Changing a minibinder against a capsid protein

The target is a capsid protein: MGVSEPGDTRPFTHADVKNKPLVIKMLNYEEEITRSDVGRTLYATKLNRPLVSLTVEHTLNRLTLTHFGFDTSDESVEMYRTIFRNYYTSPTEYDAEVLNAVHYMRGNKCVYYTEQPLQIGDAIPDCPLFMINGTEITSLYDEIKRGGAKRTIIAAFSLS

The starting binder is: MDLKDVVERIEIKDDPDDDRYVIVTLYFKNGEIIRGRFPIDNPDLLKMFRDFAGDGDIDVDDDD

Structure prediction before any mutation:
């Protein structure tokens, strides 16, 4: 792993986005720090409103950029984040290892998004539901009652 | 990876508005600064004290 000197950082560019070995190393590093004490501390810290999880994500992006010798300008951060966007818009342009790295990071961040996530044993809050056809409004609790089962499995996923 | 790998020092102060939290400032080696409320009952708070206090890399109290 190369070591960059302070003041010798360079911007993260489109050419870097296309550098598959580099991208895989960067994504794996970001996953590692996100799962470590660093990520746990950042996500446990209640940043100022409207701090949102995006601030933590950008901090983790900047730590990753720094580790690989890149500057942490807004331009570099936004360029690095295009790797995540390409996962959704052009997934066939990445091999399985890159796709897995992007997918894994996104999944883990969903767990840390809320300030007060539900825990096992918590009561599920009710919420409004729209039928897939979009013409009917019901609620989570009403649908559970309508089923009449002893146990209910709720699967939440995206159609996109 | 531990905080000391990327954070050079921290500051911890009591939260004057909410005793369930402390105010933590993280000074990252890359120049990033993150400040926010950290839960007082989170066990990682003790780890922060242990990891940074040994080298004098921690400030506690707003009175210095």
């Amino acid at each position: 792993m190369g070591v960059s000197e302070p003041g010798d950082t360079r911007p993260f560019t489109h050419a870097d986005v296309k550098n598959k070995p580099l991208v895989i190393k960067m994504l794996n590093y970001e996953e590692e720090i996100t799962r470590s004490d660093v990520g746990r501390t950042l996500y446990a810290t209640k940043l100022n409103r409207p701090l949102v999880s995006l601030t933590v994500e950008h901090t983790l992006n900047r730590l990753t950029l720094t580790h690989f010798g890149f500057d942490t300008s807004d331009e570099s951060v936004e360029m690095y984040r295009t790797i995540f966007r390409n996962y959704y818009t052009s997934p066939t342009e990445y091999d399985a290892e890159v796709l897995n790295a992007v997918h894994y990071m996104r999944g883990n961040k969903c767990v840390y998004y809320t300030e007060q996530p539900l825990q096992i044993g918590d009561a599920i809050p009710d919420c409004p539901l729209f039928m897939i056809n979009g013409t009917e409004i019901t609620s989570l609790y009403d649908e559970i009652k309508r089923g009449g089962a002893k146990r209910t499995i709720i699967a939440a996923f995206s159609l996109s | 990876m531990d905080l000391k790998d990327v954070v050079e020092r921290i500051e911890i102060k009591d939260d004057p508005d909410d005793d369930r939290y402390v105010i933590v400032t993280l000074y990252f080696k890359n120049g990033e600064i993150i400040r926010g409320r950290f839960p007082i009952d989170n066990p990682d708070l003790l780890k922060m004290f242990r990891d940074f206090a040994g080298d004098g890399d921690i400030d506690v109290d707003d009175d210095d």

All structures and binding outcomes here are computed predictions, and none has been measured in an assay.

Step 1. What is the verdict on binder changes Y21L, F28L, E32R and K47L: tighter, looser or the same?

Prediction: Much looser, so the start remains the running best. The variant has no reliable pose. Originally, binder Y21 hydrogen-bonds to target K46, F28 rests against target L42 and L63, and E32 and K47 form salt bridges with target R62 and D37. Losing both charge pairs and putting arginine beside R62 plausibly hurts.

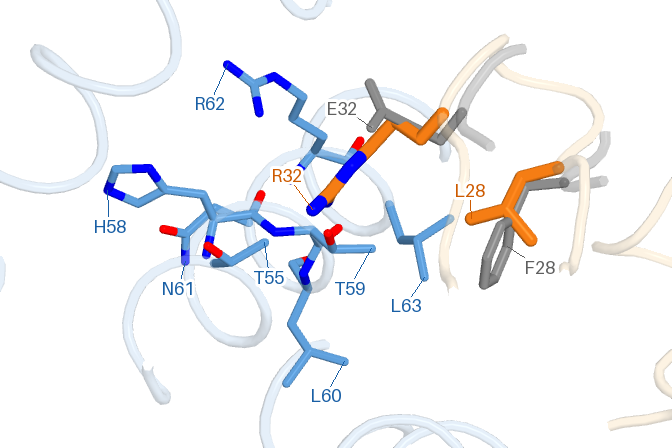
E32R and F28L overlaid on the starting pose near target R62 and L63, with old side chains gray, new ones orange and target residues blue. Only one of the repeated predictions is pictured each time, with dashes for its possible hydrogen bonds; the text counts only contacts that most of the models share.

Step 2. How do L3R, V6Y, E32V and R37K affect recognition of the target?

Prediction: Recognition suffers greatly, again with no dependable pose. In the start, binder L3 and V6 cover target V38, a nonpolar spot that may suit neither a charge nor a bulky ring. E32V also removes the partner of target R62, while R37K alters a residue whose backbone pairs with target K46.

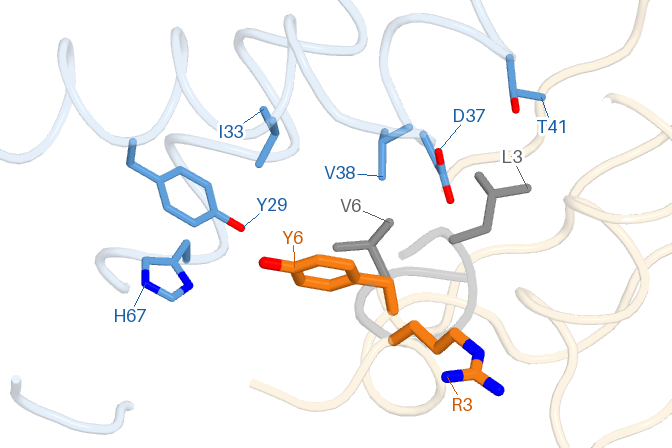
L3R and V6Y overlaid on the starting pose near target V38 and T41.

Step 3. Does the variant with R35E and F38Y bind more tightly or more loosely than the running best?

Prediction: More tightly, and both changes carry forward. On the binder's third strand, R35 only grazes target L47, whereas E35 forms a salt bridge with target R49. Y38 keeps the phenylalanine's packing against target T41, A44 and T45, and its hydroxyl allows a hydrogen bond to the T41 backbone. Binder R37 also gains hydrogen bonds to target T45 and K46.

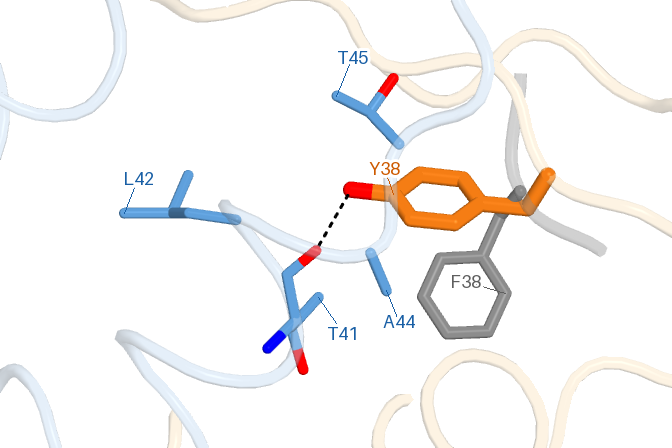
F38Y beside target T41, A44 and T45.

Step 4. Should D2K, E8K, L26F and E32M together count as a gain of binding?

Prediction: Yes, binding gains, and all four join the running best. Binder K2 turns a like-charge encounter with target D37 into a salt bridge. On the second strand, F26 reaches target T41, where leucine only brushed L42. M32 trades the salt bridge with target R62 for packing along T59, R62 and L63. Binder position 8 makes no lasting contact either way. No single change can take the credit.

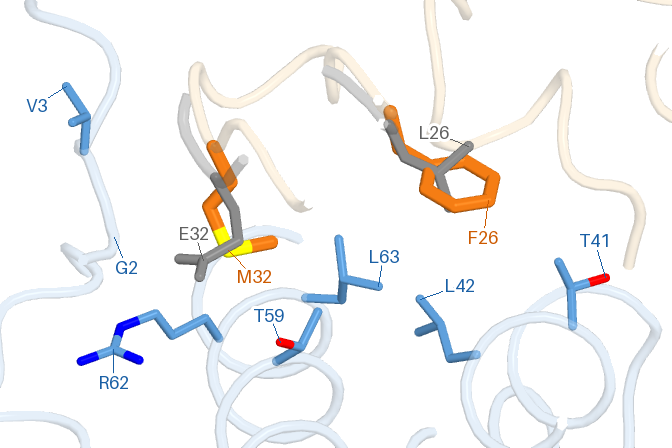
E32M and L26F near target T41, T59, R62 and L63.

Step 5. Would N30S and P39W be worth keeping?

Prediction: No, binding declines sharply. Binder loop residue N30 hydrogen-bonds to target T66, which the shorter serine seems unable to reach. W39 lies against target K46 more fully than proline does, apparently without compensating.

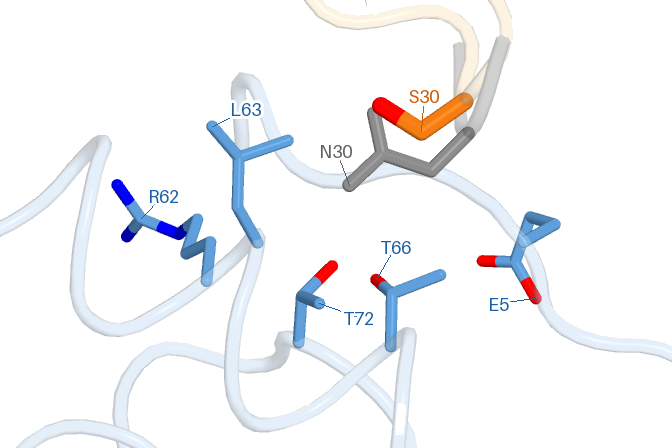
N30S near target T66.

Step 6. Do M32Y and R37Q improve on the running best?

Prediction: No, they are a long stride backward. Binder Y32 still touches target T59 and R62 but loses L63. Q37 keeps the main-chain hydrogen bonds to target T45 and K46, yet gives up arginine's additional bond to K46 and its packing on K46 and L47. That suggests backbone pairing alone is insufficient.

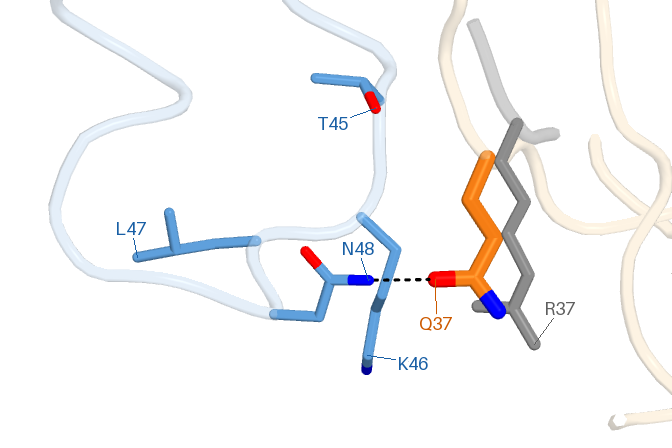
R37Q beside target T45, K46 and L47.

Step 7. Is binding tighter, looser or the same with N30E and M48L?

Prediction: Far looser. Binder E30 still touches target T66 but loses the hydrogen bond, perhaps because a carboxylate cannot donate one as asparagine's amide can. In the binder's helix, M48 lies against target D37, while L48 only skims target T41.

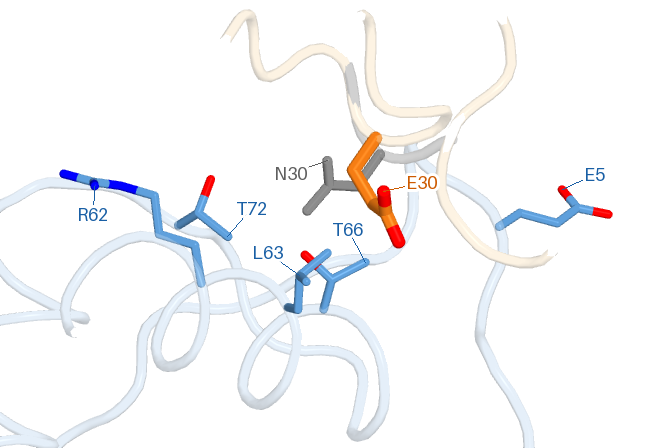
N30E near target R62 and T66.

Step 8. What do E35F and R37A do to recognition?

Prediction: Recognition suffers. Binder F35 loses the salt bridge to target R49 and finds no steady replacement. A37 keeps the main-chain bonds but is too short to cover target K46 and L47. A new salt bridge from binder D18 to target K46 apparently falls short of making up the difference.

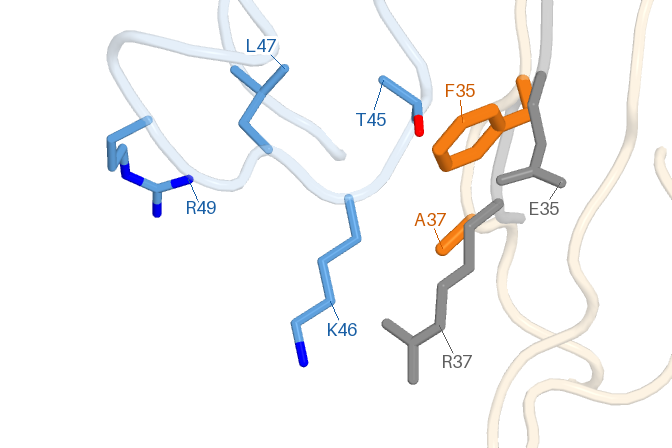
R37A and E35F near target K46, L47 and R49.

Step 9. Does the variant with R37E and Y38F hold the target more tightly or more loosely?

Prediction: More loosely. Binder E37 retains only the backbone pairing with target K46. Without its hydroxyl, F38 loses the hydrogen bond to target T41, and its packing narrows to A44 and T45. Either loss could contribute.

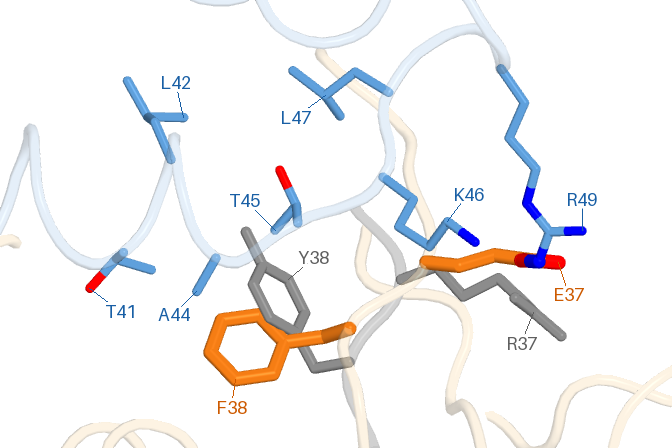
R37E and Y38F beside target T41, T45 and K46.

Step 10. Do L3H and E35I make a gain-of-binding variant?

Prediction: No, they lose binding. Binder H3 stays on target V38 and hydrogen-bonds to T41, but binder M1 slips off V38 and K2 loses its salt bridge with target D37. I35 cannot pair with the charge of target R49. A new hydrogen bond may be worth less than the neighbouring contacts it disturbs.

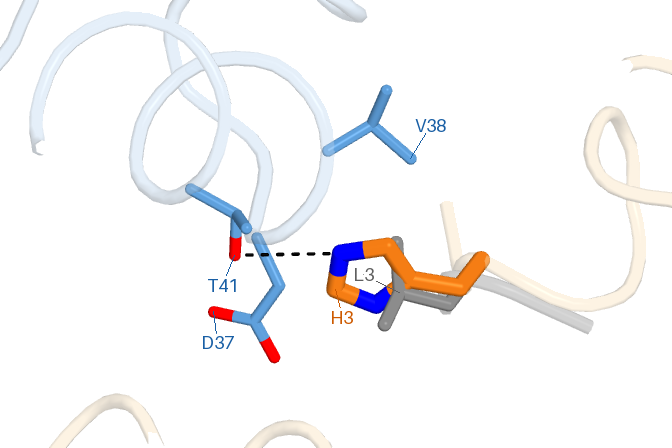
L3H beside target D37, V38 and T41.

Step 11. Are M32I and I34T worth adopting?

Prediction: Not especially; binding barely changes, so the running best stands. Binder I32 touches only target R62, and the smaller T34 largely lets go of target T59. Binder F26 and F28 pick up packing on target L42, and F28 on T59, which may offset those losses.

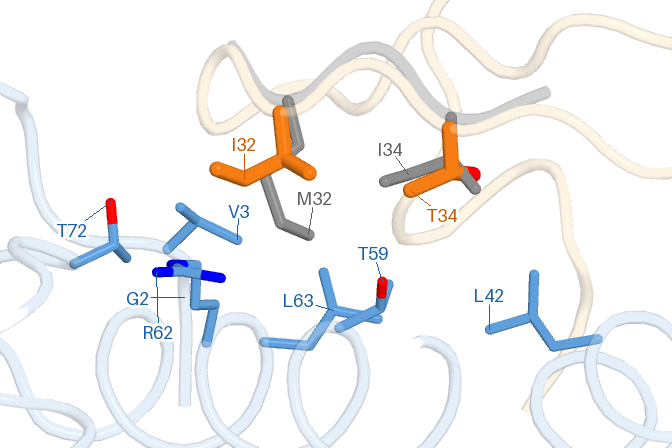
M32I and I34T near target L42, T59 and R62.

Step 12. Is the variant with L3D, V6W, N30L and R37M an improvement?

Prediction: No, it is a large setback. Binder D3 abandons target V38 and T41, and K2 loses its salt bridge with target D37. L30 touches target T66 but cannot hydrogen-bond to it. W6 spreads onto target I33 and L63, and M37 preserves most of arginine's contacts, so the trouble may lie more at binder positions 3 and 30.

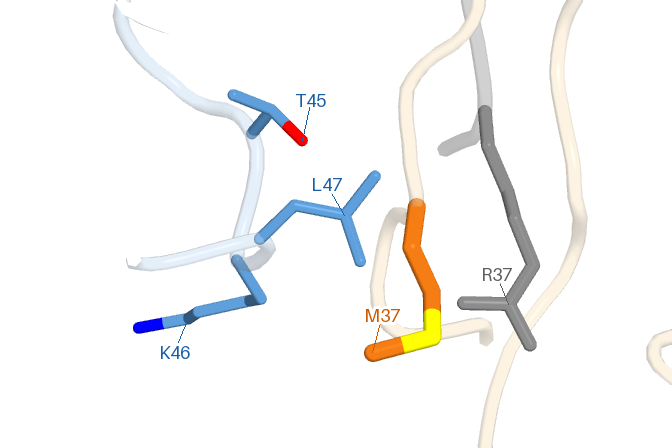
R37M beside target T45, K46 and L47.

Step 13. What is the verdict on L45V and D51E?

Prediction: Tighter, and both enter the running best. These positions lie in the binder's helix. L45 only brushes target A44, and neither V45 nor either acid at 51 holds a steady target contact. Binder M48 now rests on target T41, while binder K47 nears the like charge of target R40. The contacts do not clearly explain the gain.

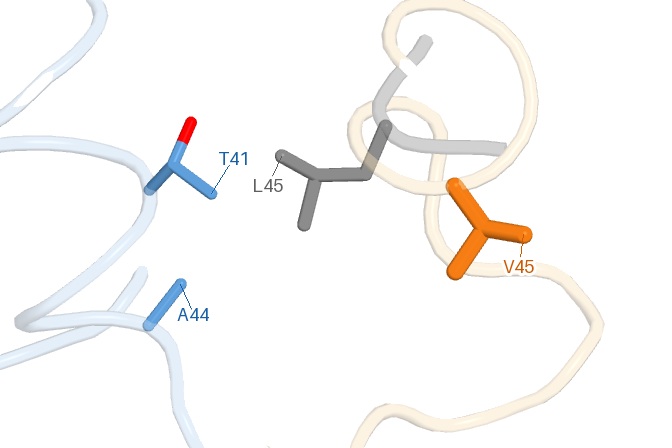
L45V near target T41 and A44.

Step 14. How does recognition fare with M1V, D44N, K47E and M48L?

Prediction: It weakens. In the binder's helix, N44 touches target A44 but forfeits the salt bridge to target R40, and E47 replaces attraction to target D37 with a like charge. Binder V1 keeps target Y29 and I33 but loses V38, while L48 stays on target T41. The lost charge pairs are a likely cause.

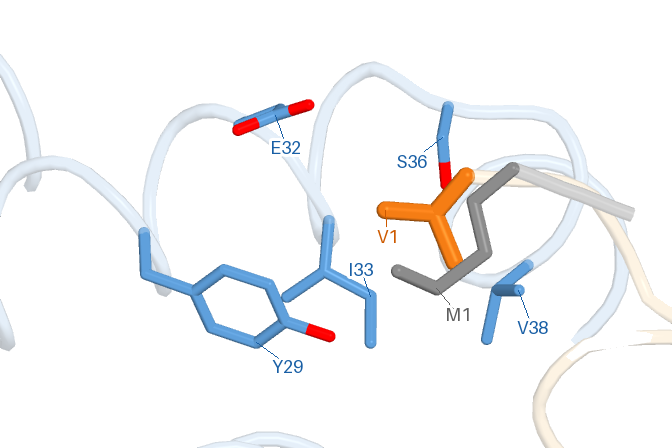
M1V near target Y29, I33 and V38.

Step 15. Do M1E and E35Q give tighter or looser binding than the running best?

Prediction: Much looser. Binder M1 covers target Y29, I33 and V38, whereas E1 contacts only Y29, though with a hydrogen bond. By now binder E35 no longer bridges to target R49 and, like Q35, merely grazes target L47. This points tentatively to the uncovered hydrophobic patch.

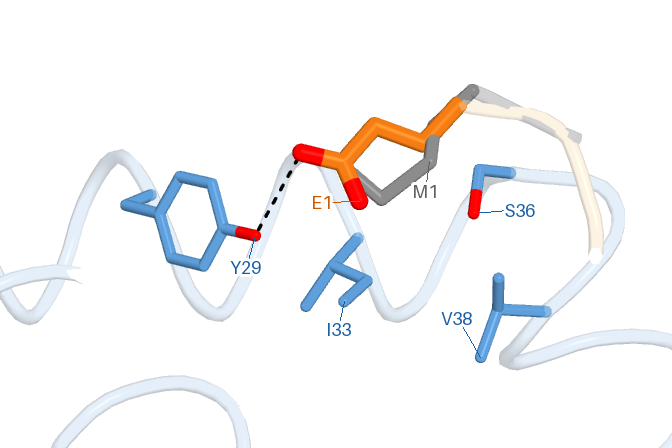
M1E near target Y29, I33 and V38.

Step 16. Should V6F, F26Y, F28A and I34L be considered a gain of binding?

Prediction: No, the loss is large, and no trustworthy pose emerges. In the running best, binder V6 touches target V38 and L63, while F26, F28 and I34 meet target T41, L63 and T59 respectively. Adding bulk at 6 while removing the ring at 28 may spoil this fit or the binder's own fold.

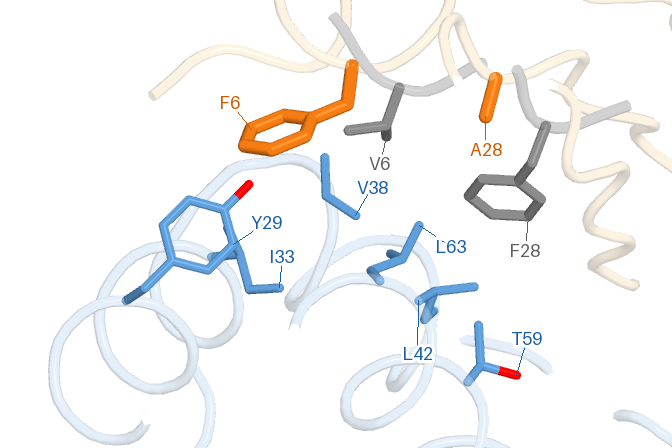
V6F and F28A near target V38, L42 and L63.

Step 17. Would Y27F and I34V be worth keeping?

Prediction: Not especially; binding is about level, and neither is kept. Binder position 27 has no steady target contact with either ring. V34 draws back from target T59, while binder F28 gains packing on target L42 and T59, seemingly filling in as in step 11.

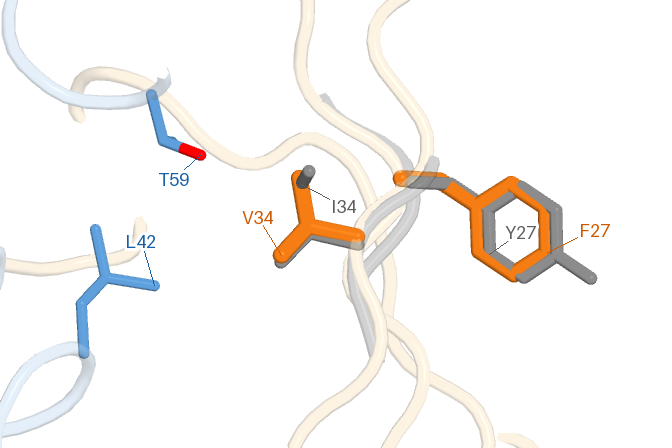
I34V and Y27F near target L42 and T59.

The best design overall comes from step 13 and carries D2K, E8K, L26F, E32M, R35E, F38Y, L45V and D51E. It has a confidently modelled interface and is predicted to bind far better than the start.

Its sequence is: MKLKDVVKRIEIKDDPDDDRYVIVTFYFKNGMIIEGRYPIDNPDVLKMFREFAGDGDIDVDDDD

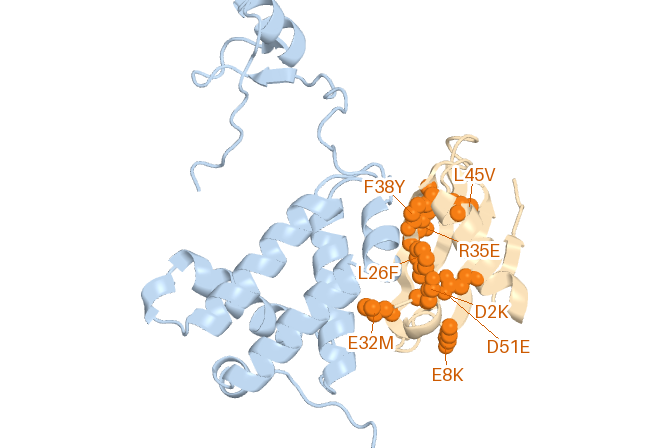
The whole final complex, with the target pale blue, the binder pale orange and side chains that differ from the start as orange spheres.

The predictions favor nonpolar cover for the target's helices, though changes made in groups leave individual contributions uncertain. Binder M1, L3 and a small V6 cover the patch around target Y29, I33 and V38. Aromatic F26 and F28 meet target T41 and L63, with M32 alongside T59 and R62. Binder positions 32 and 34 tolerate some trimming.

The favored polar contacts are binder N30 with target T66, Y38 with the backbone of target T41, and a long R37 along the target's T45 to L47 loop. Lysines at binder 2 and 47 complement target D37, and binder D44 complements target R40. Glutamate is retained at binder 35, although its salt bridge to target R49 does not persist.

The predictions argue against charged residues at binder positions 1 and 3, large rings at 6, shrinking F28, replacing N30 or R37, and placing acids beside target D37.